# Tracing mutations in a minibinder against a DUF433 protein

The target was a DUF433 domain-containing protein, or possibly one domain of it, and the binder was a 90-residue helical minibinder.

Target sequence: MSKDELLARISVDPGVCFGKPCITGHRIWVSLVLDLLAAGWSHREILDNYPGLDDADVLVCIAYGAEMTHTSPGQRPGVASFHQPGPERA

Starting binder: MSEEEKKRLAERVADEMMRLFARKTDEMSLGEAIKEVSREAMKELGKIKSEEDFEDVLRYIKEYMARDYEQPKGLLNYFAREMRELRRAQ

The two are predicted to dock like this:
Amino acid sequence: MSKDELLARISVDPGVCFGKPCITGHRIWVSLVLDLLAAGWSHREILDNYPGLDDADVLVCIAYGAEMTHTSPGQRPGVASFHQPGPERA
Amino acid sequence: MSEEEKKRLAERVADEMMRLFARKTDEMSLGEAIKEVSREAMKELGKIKSEEDFEDVLRYIKEYMARDYEQPKGLLNYFAREMRELRRAQ
């Protein structure tokens, strides 16, 4: 999911979502969707409880969470070796 | 309690529950957040003497949270279950 796609589908509005990231067009926190998944809710259970959402909205929440854990992508085009000259780490 | 009194109380309590829930889900697990928010809500709802009035207010809280905050029915049922358990324990 590109950043442009995330920005199109995730919004922040202090008056609507308590300043938390929400799915665009809705008042549904991205973090709540992720917390429900982590608590064992299936993708289908989420869609059943949020009939206005589609599969892409759930995937957007997952992609947003993944993006929050990524380092700066694409700015190290060279080779970064996990081995140093000398002893190899176990 | 009159219907208007029950709806006014339910709306105020639902707003307070959502404000607290927004903060608590950033600080603790989803399950613990539900328990903490329910405990706080019961400071007001525990004063309701009639079981019928309590259940009416609880129903209105769920309706407000679903409509105004798009909270999913499964989650709202967890809140209701927790508040009913707290009521039996008081």

The site on the target combined loop residues (F18, K20, H26 to W29, W41, Y50 and P51) with helical ones (L32, D35, L36, A39, D48 and N49), offering aromatic and aliphatic surfaces interspersed with polar groups.

All structures and binding outcomes here were computed, not measured. Each mutant was built on the best design so far and compared with it, and its mutations were carried forward only if it came out ahead.

## 1. F21A, Y69M and G74T

In the binder, F21 rested against target W29, Y69 against target F18, and the backbone of G74 hydrogen-bonded to target N49. The three substitutions were predicted to reduce affinity sharply. No reliable binding arrangement emerged, perhaps because two aromatic rings that had covered the target's own rings were removed together.

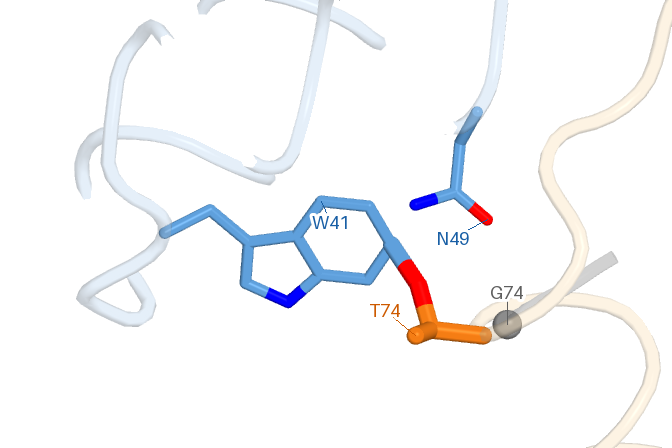
G74T beside target W41 and N49, with the old side chain in gray, the new one in orange and target residues in blue. Throughout, dashed lines are the polar contacts of just the one model drawn; the description keeps to bonds found in a majority of the models.

## 2. D68E and K73H

Binder D68 and K73 made hydrogen bonds through their backbones, to target R27 and N49 respectively. With D68E and K73H, the binder was expected to bind more tightly, and both mutations were kept. The same backbone bonds persisted, so the contacts did not explain the gain or show which mutation mattered.

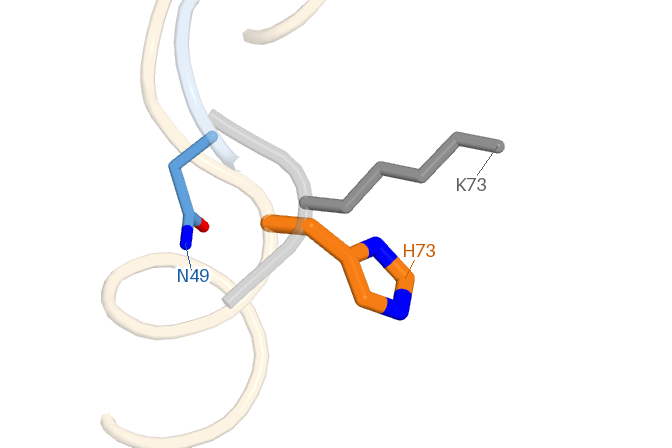
K73H near target N49.

## 3. R19Q and Q71K

Binder R19 lay against target F18, while Q71, in the loop between helices 3 and 4, only grazed target L32. With R19Q and Q71K, the modelled binder held the target far less firmly.

Q19 still met target F18, K71 reached target W29 and L32, and the backbone of binder E70 gained a hydrogen bond to target Y50. More contact did not mean a better prediction, possibly because lysine brought a charge into greasy surroundings.

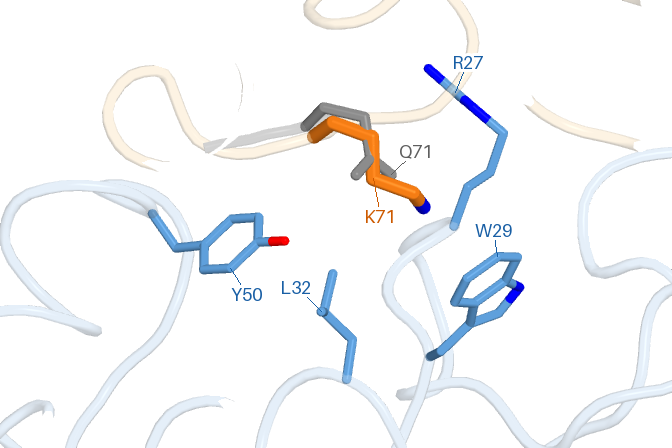
Q71K among target R27, W29, L32 and Y50.

## 4. E68D and Q71N

The backbone of binder E68 bonded to target R27, and Q71 brushed target L32. Of the two designs, the best so far was predicted to be the better binder by a wide margin. The mutant could not be placed with confidence. Since aspartate at 68 had been compatible with the starting complex, suspicion fell more on Q71N, which may have changed the loop's preferred shape.

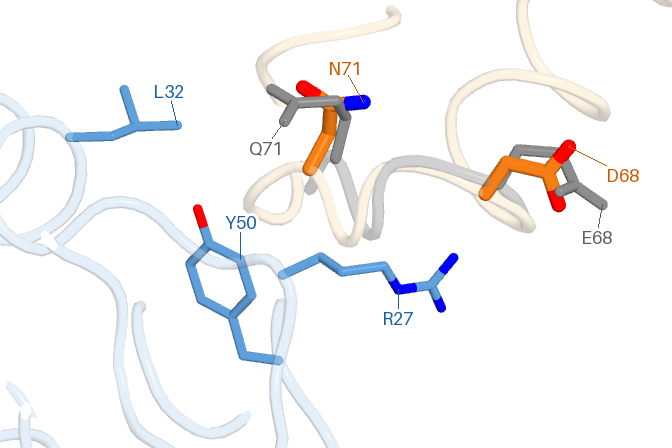
E68D and Q71N laid onto the earlier design's pose, near target R27, L32 and Y50.

## 5. F21L and Y69W

Binder F21 and Y69 sat against target W29 and F18 respectively. With F21L and Y69W, the predicted hold on the target loosened greatly.

L21 still touched target W29, and W69 met both F18 and R27 of the target, but the binder shifted and its E70 stopped packing against R27. A smaller side chain at one position and a larger one at the other may have upset the fit, although both were hydrophobic.

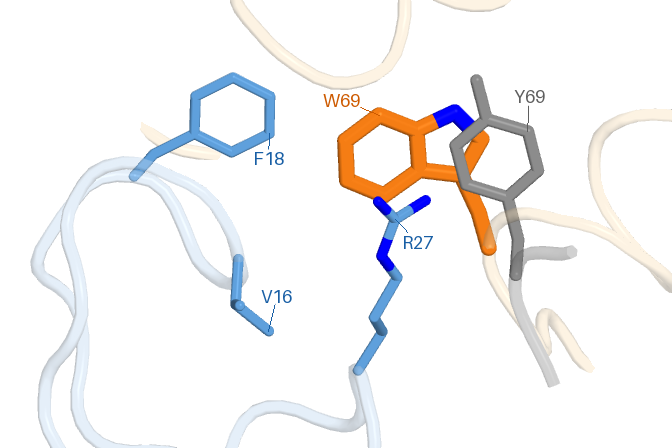
Y69W with target V16, F18 and R27.

## 6. E68Y and P72R

Binder E68 offered its backbone to target R27, and P72 nestled against target N49 and Y50. These substitutions lowered the computed affinity steeply and left no dependable model of the complex. Proline restrains the backbone, so a flexible arginine could have unsettled the loop, though the bulky Y68 may also have contributed.

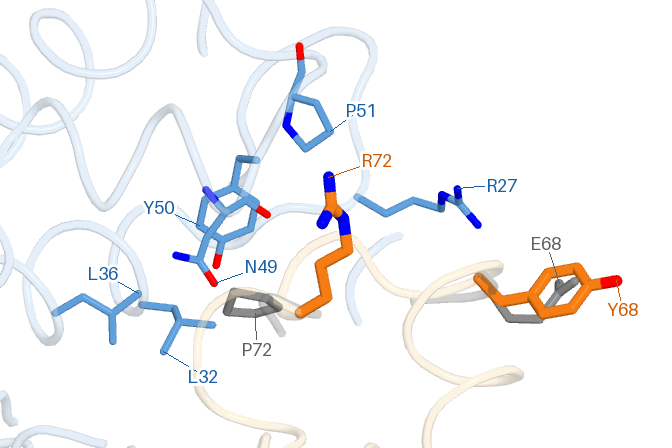
P72R and E68Y laid onto the earlier design's pose, with target R27, L32, N49 and Y50.

## 7. R19E and G74D

Binder R19 leaned on target F18, and G74, lacking a side chain, bonded to target N49 through its backbone. With R19E and G74D, tighter binding was expected, and this became the best design so far.

E19 retained the contact with target F18. D74 kept the backbone bond, added a side-chain hydrogen bond to target N49, and packed against target W41 and N49. A short carboxylate suits an asparagine's amide, making D74 a plausible source of the gain, but the charge reversal at 19 was not tested separately.

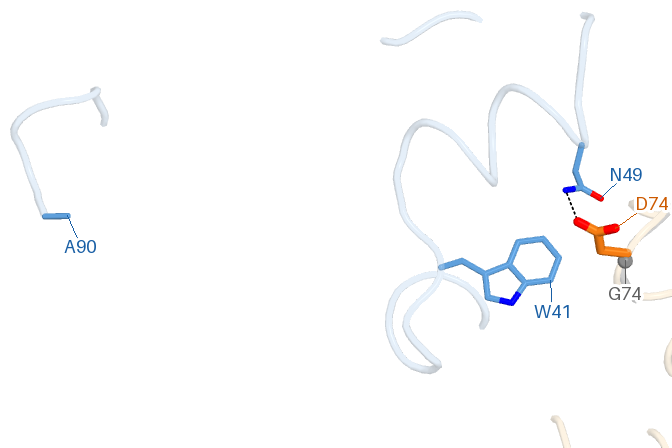
G74D next to target W41 and N49.

## 8. L30M, Y69E and E70L

Binder L30 covered target L32, D35 and L36, and Y69 met target F18. Binder E70 hydrogen-bonded to target H26 and the backbone of R27, and lay against target H26 and I28. With these mutations, the binder was predicted to hold the target much less firmly.

Its position became uncertain. Putting a charge beside the target's phenylalanine and a leucine beside its hydrogen-bonding groups probably mismatched both surfaces, obscuring any effect of L30M.

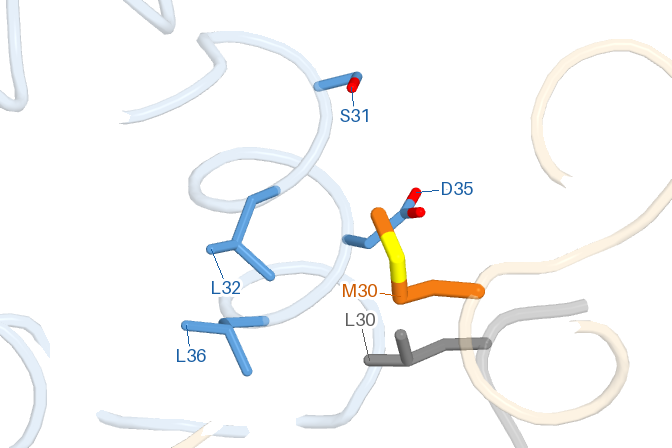
L30M facing target S31, L32, D35 and L36.

## 9. A22Y and E70H

Binder A22 tucked against target F18 and W29, with its backbone bonded to target K20, while E70 bonded to target H26 and R27. Between this mutant and the best design so far, the prediction strongly favored the latter. No trustworthy complex was obtained. Tyrosine may have been too large for alanine's niche, and histidine would have struggled to reproduce a carboxylate's bonds.

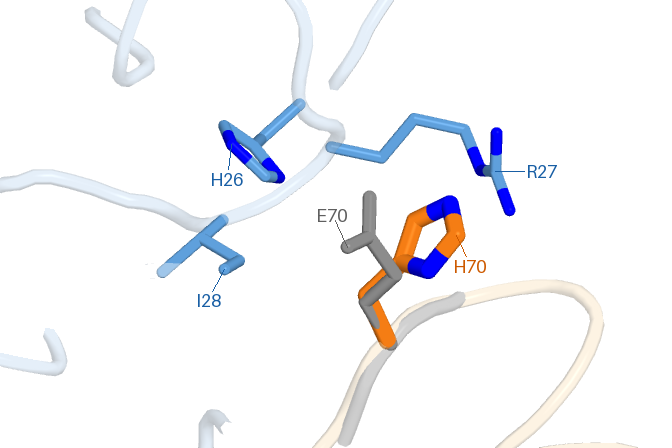
E70H laid onto the earlier design's pose, beside target H26, R27 and I28.

## 10. E70S and L75I

Binder E70 engaged the target loop from H26 to I28, and L75 touched target L32. With E70S and L75I, the modelled grip slackened considerably.

S70 only skimmed that loop, without the hydrogen bonds, and I75 made just a glancing contact with target L36. Serine was probably too short, while isoleucine, which branches closer to the backbone than leucine, may have fitted the hydrophobic patch less well.

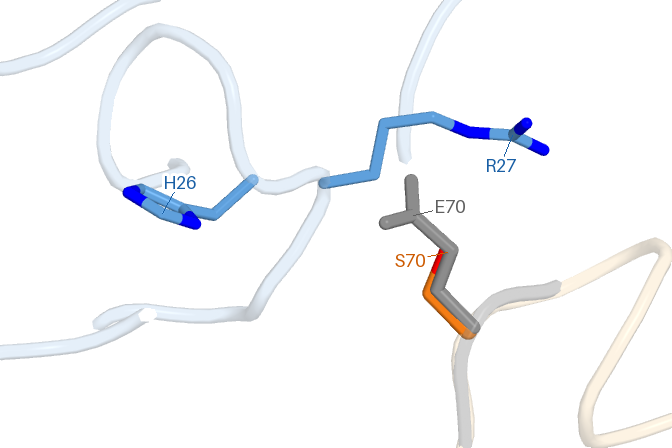
E70S near target H26 and R27, with the old binder laid onto the new pose.

## 11. L30W, G31E and R87Y

Binder L30 lay across target L32, D35 and L36, whereas G31 and R87 had no consistent contact with the target. The substitutions were predicted to enhance affinity, and all three were carried forward.

W30 kept leucine's partners and also reached target W41. Elsewhere, binder P72 gained contact with target L32, L75 with target W41, and H73 formed a backbone-to-backbone hydrogen bond with target N49. The broad indole ring likely filled out the hydrophobic patch. E31 and Y87 stayed clear of the target, but indirect contributions could not be excluded.

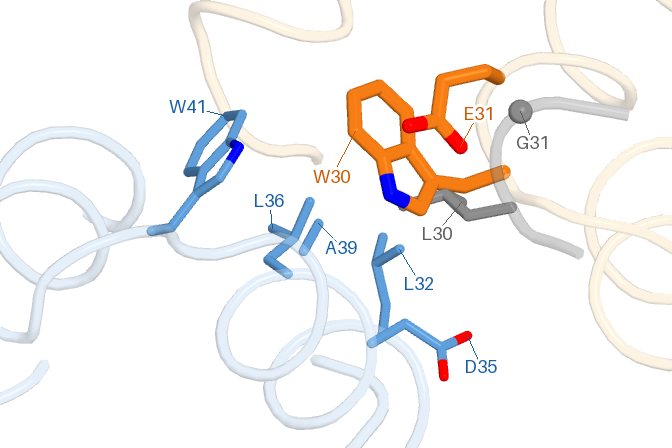
L30W and G31E, with target L32, D35, L36, A39 and W41.

## 12. A22E and Q71V

Binder A22 fitted against target F18 and W29 and bonded through its backbone to target K20, while Q71 lightly touched target W29, L32 and N49. With A22E and Q71V, the binder was expected to bind far less tightly.

No convincing placement was found. Although target K20 offered an opposite charge nearby, glutamate may have crowded the aromatic rings, and the branched valine may have strained the binder's loop.

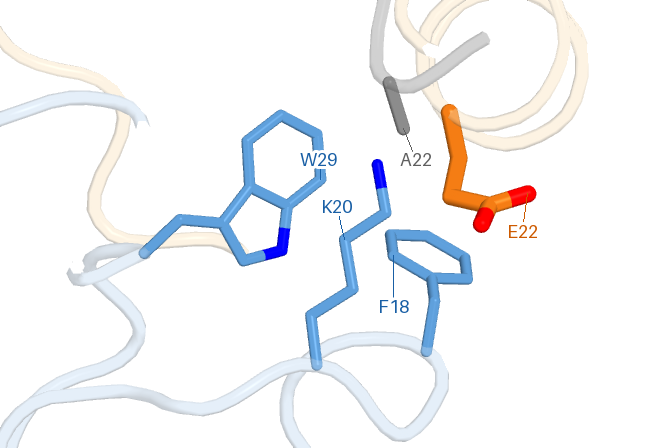
A22E beside target F18, K20 and W29.

## 13. E19K and D74K

Binder E19 contacted target F18, and D74 lay against target W41 and N49, bonding to N49 through both backbone and side chain. With E19K and D74K, the binder held the target less firmly in the model.

K19 still met target F18. K74 kept the W41 contact and backbone bond and formed a salt bridge with target E45, but gave up its side-chain interactions with target N49. Binder W30 also lost touch with target W41, as did binder P72 with target L32. The salt bridge apparently could not make up for these losses.

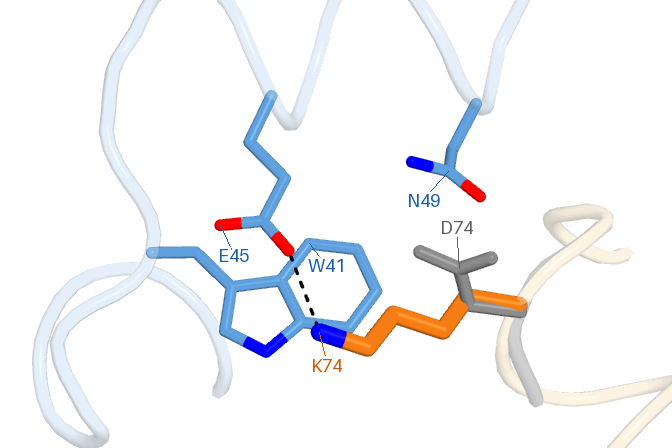
D74K with target W41, E45 and N49.

## 14. E70L and D74E

Binder E70 hydrogen-bonded to target H26 and R27, while D74 bonded to target N49 and touched target W41. Of the mutant and the best design so far, the mutant was by far the weaker predicted binder, with no well-defined position on the target. Leucine's side chain cannot form hydrogen bonds, and glutamate at 74, despite keeping the charge, may have overreached target N49.

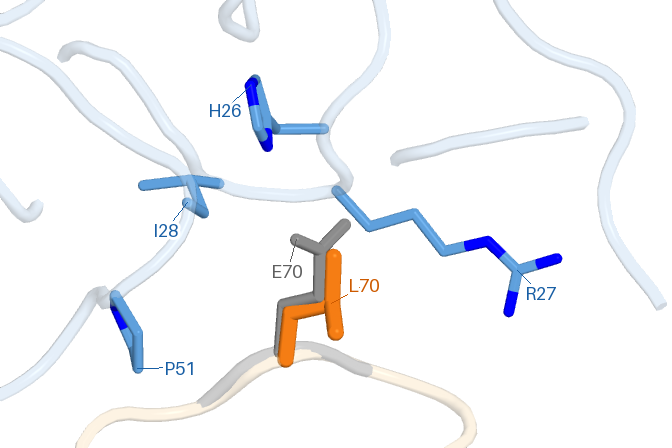
E70L near target H26, R27, I28 and P51.

## 15. T25D, E70Y and H73N

Binder T25 brushed target K20, W29 and D35, and E70 engaged target H26 to I28. Binder H73 bonded through its backbone to target N49 and rested against target N49 and P51. With these mutations, the computed hold weakened drastically.

The complex could not be modelled reliably. Loss of the carboxylate at 70 was again a likely cause, and binder D25 might also have repelled target D35.

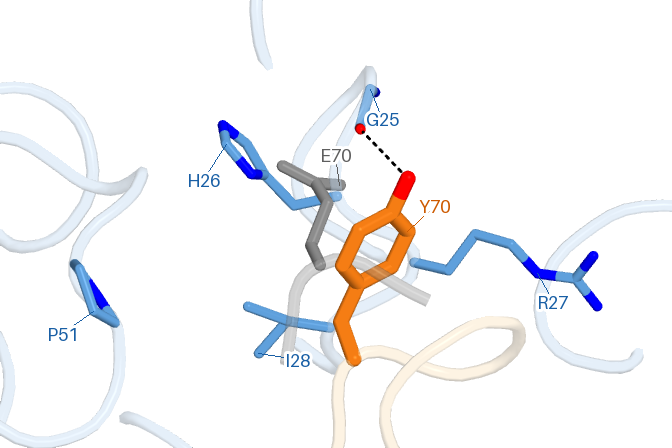
E70Y alongside target G25 to I28 and P51.

## 16. P72Y and D74Y

Binder P72 sat against target L32, N49 and Y50, and D74 against target W41 and N49, hydrogen-bonding to the latter. The paired substitutions were predicted to reduce affinity severely, and no credible arrangement remained. Two large rings probably overfilled the space around target N49, while also removing proline's rigidity and aspartate's charge.

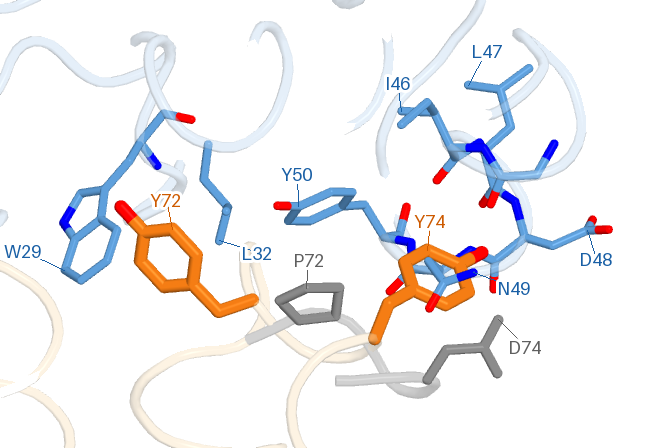
P72Y and D74Y laid onto the earlier design's pose, with target W29, L32 and E45 to Y50.

## 17. E19R and A22F

Binder E19 and A22 both touched target F18, and A22 also met target W29 and, through its backbone, K20. With E19R and A22F, much weaker binding was expected, and the binder's placement was unresolved. Arginine at 19 had been accommodated in earlier designs, so crowding by F22 seemed the likelier cause, in keeping with the other enlargements there.

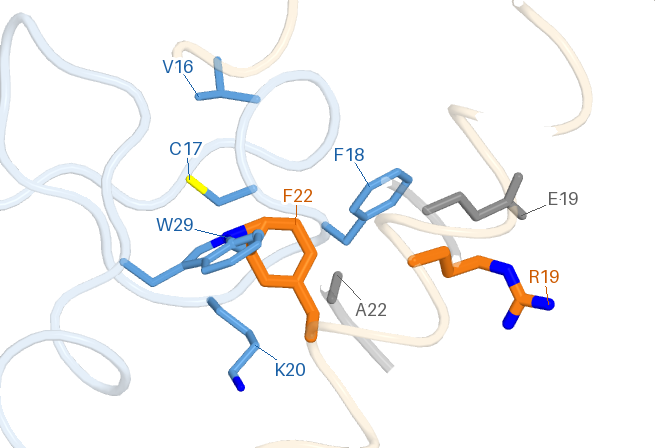
A22F and E19R, with target V16, C17, F18, K20 and W29.

## 18. F21I, E70K and L75I

Binder F21 contacted target W29, E70 bonded to target H26 and R27, and L75 lay against target L32, L36 and W41. With F21I, E70K and L75I, the binder was predicted to hold the target far less firmly.

No binding geometry could be trusted. Lysine's side chain cannot accept hydrogen bonds as glutamate's does, and it put a positive charge near target R27. The isoleucines may also have disturbed the packing.

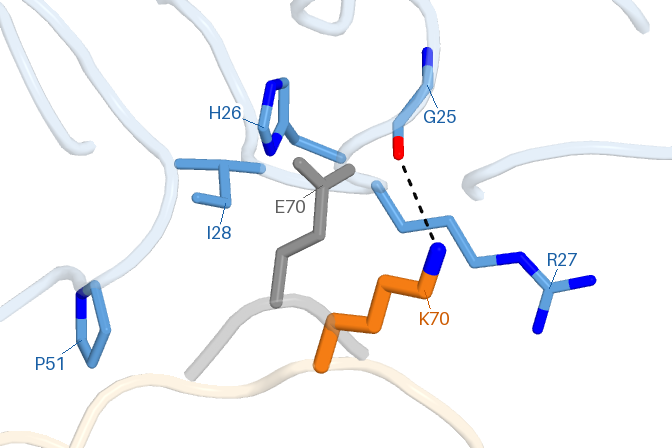
E70K near target G25 to I28 and P51.

## The best design and what the target favored

The best design overall was mutant 11, which carried R19E, L30W, G31E, D68E, K73H, G74D and R87Y. It was predicted to bind far better than the starting binder, with a confidently modelled interface.

Final binder: MSEEEKKRLAERVADEMMELFARKTDEMSWEEAIKEVSREAMKELGKIKSEEDFEDVLRYIKEYMAREYEQPHDLLNYFAREMRELYRAQ

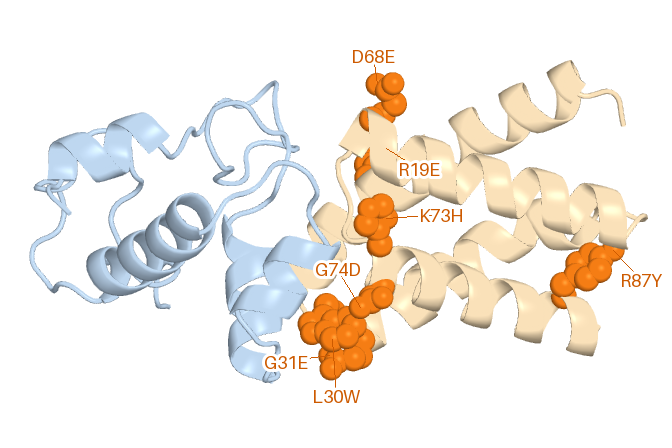
The final complex, with the target in pale blue, the binder in pale orange and side chains that differ from the start as orange spheres.

Because mutations always came in groups, preferences at single positions remained inferences. Around target F18 and W29, the predictions favored keeping binder M18, the aromatic F21 and Y69, and a small A22, with E19 alongside and D26 forming a salt bridge to target K20. Over target L32, L36 and W41, they favored a broad hydrophobic ring at binder position 30, supported by leucine at 75.

The polar contacts appeared to need a close fit. The predictions favored glutamate at binder position 70 for target H26 and the R27 backbone, and a rigid P72 and short, acidic D74 around target N49. Binder R67, E68 and H73 supplied hydrogen bonds through their backbones.

The changes to avoid, on these predictions, were enlarging binder A22, replacing E70 or P72, and exchanging F21, Y69 or L75 even for other hydrophobic residues. Every mutant that altered the lightly engaged Q71 also fared poorly, suggesting that this target favored a loop of the right shape over one that simply made more contacts.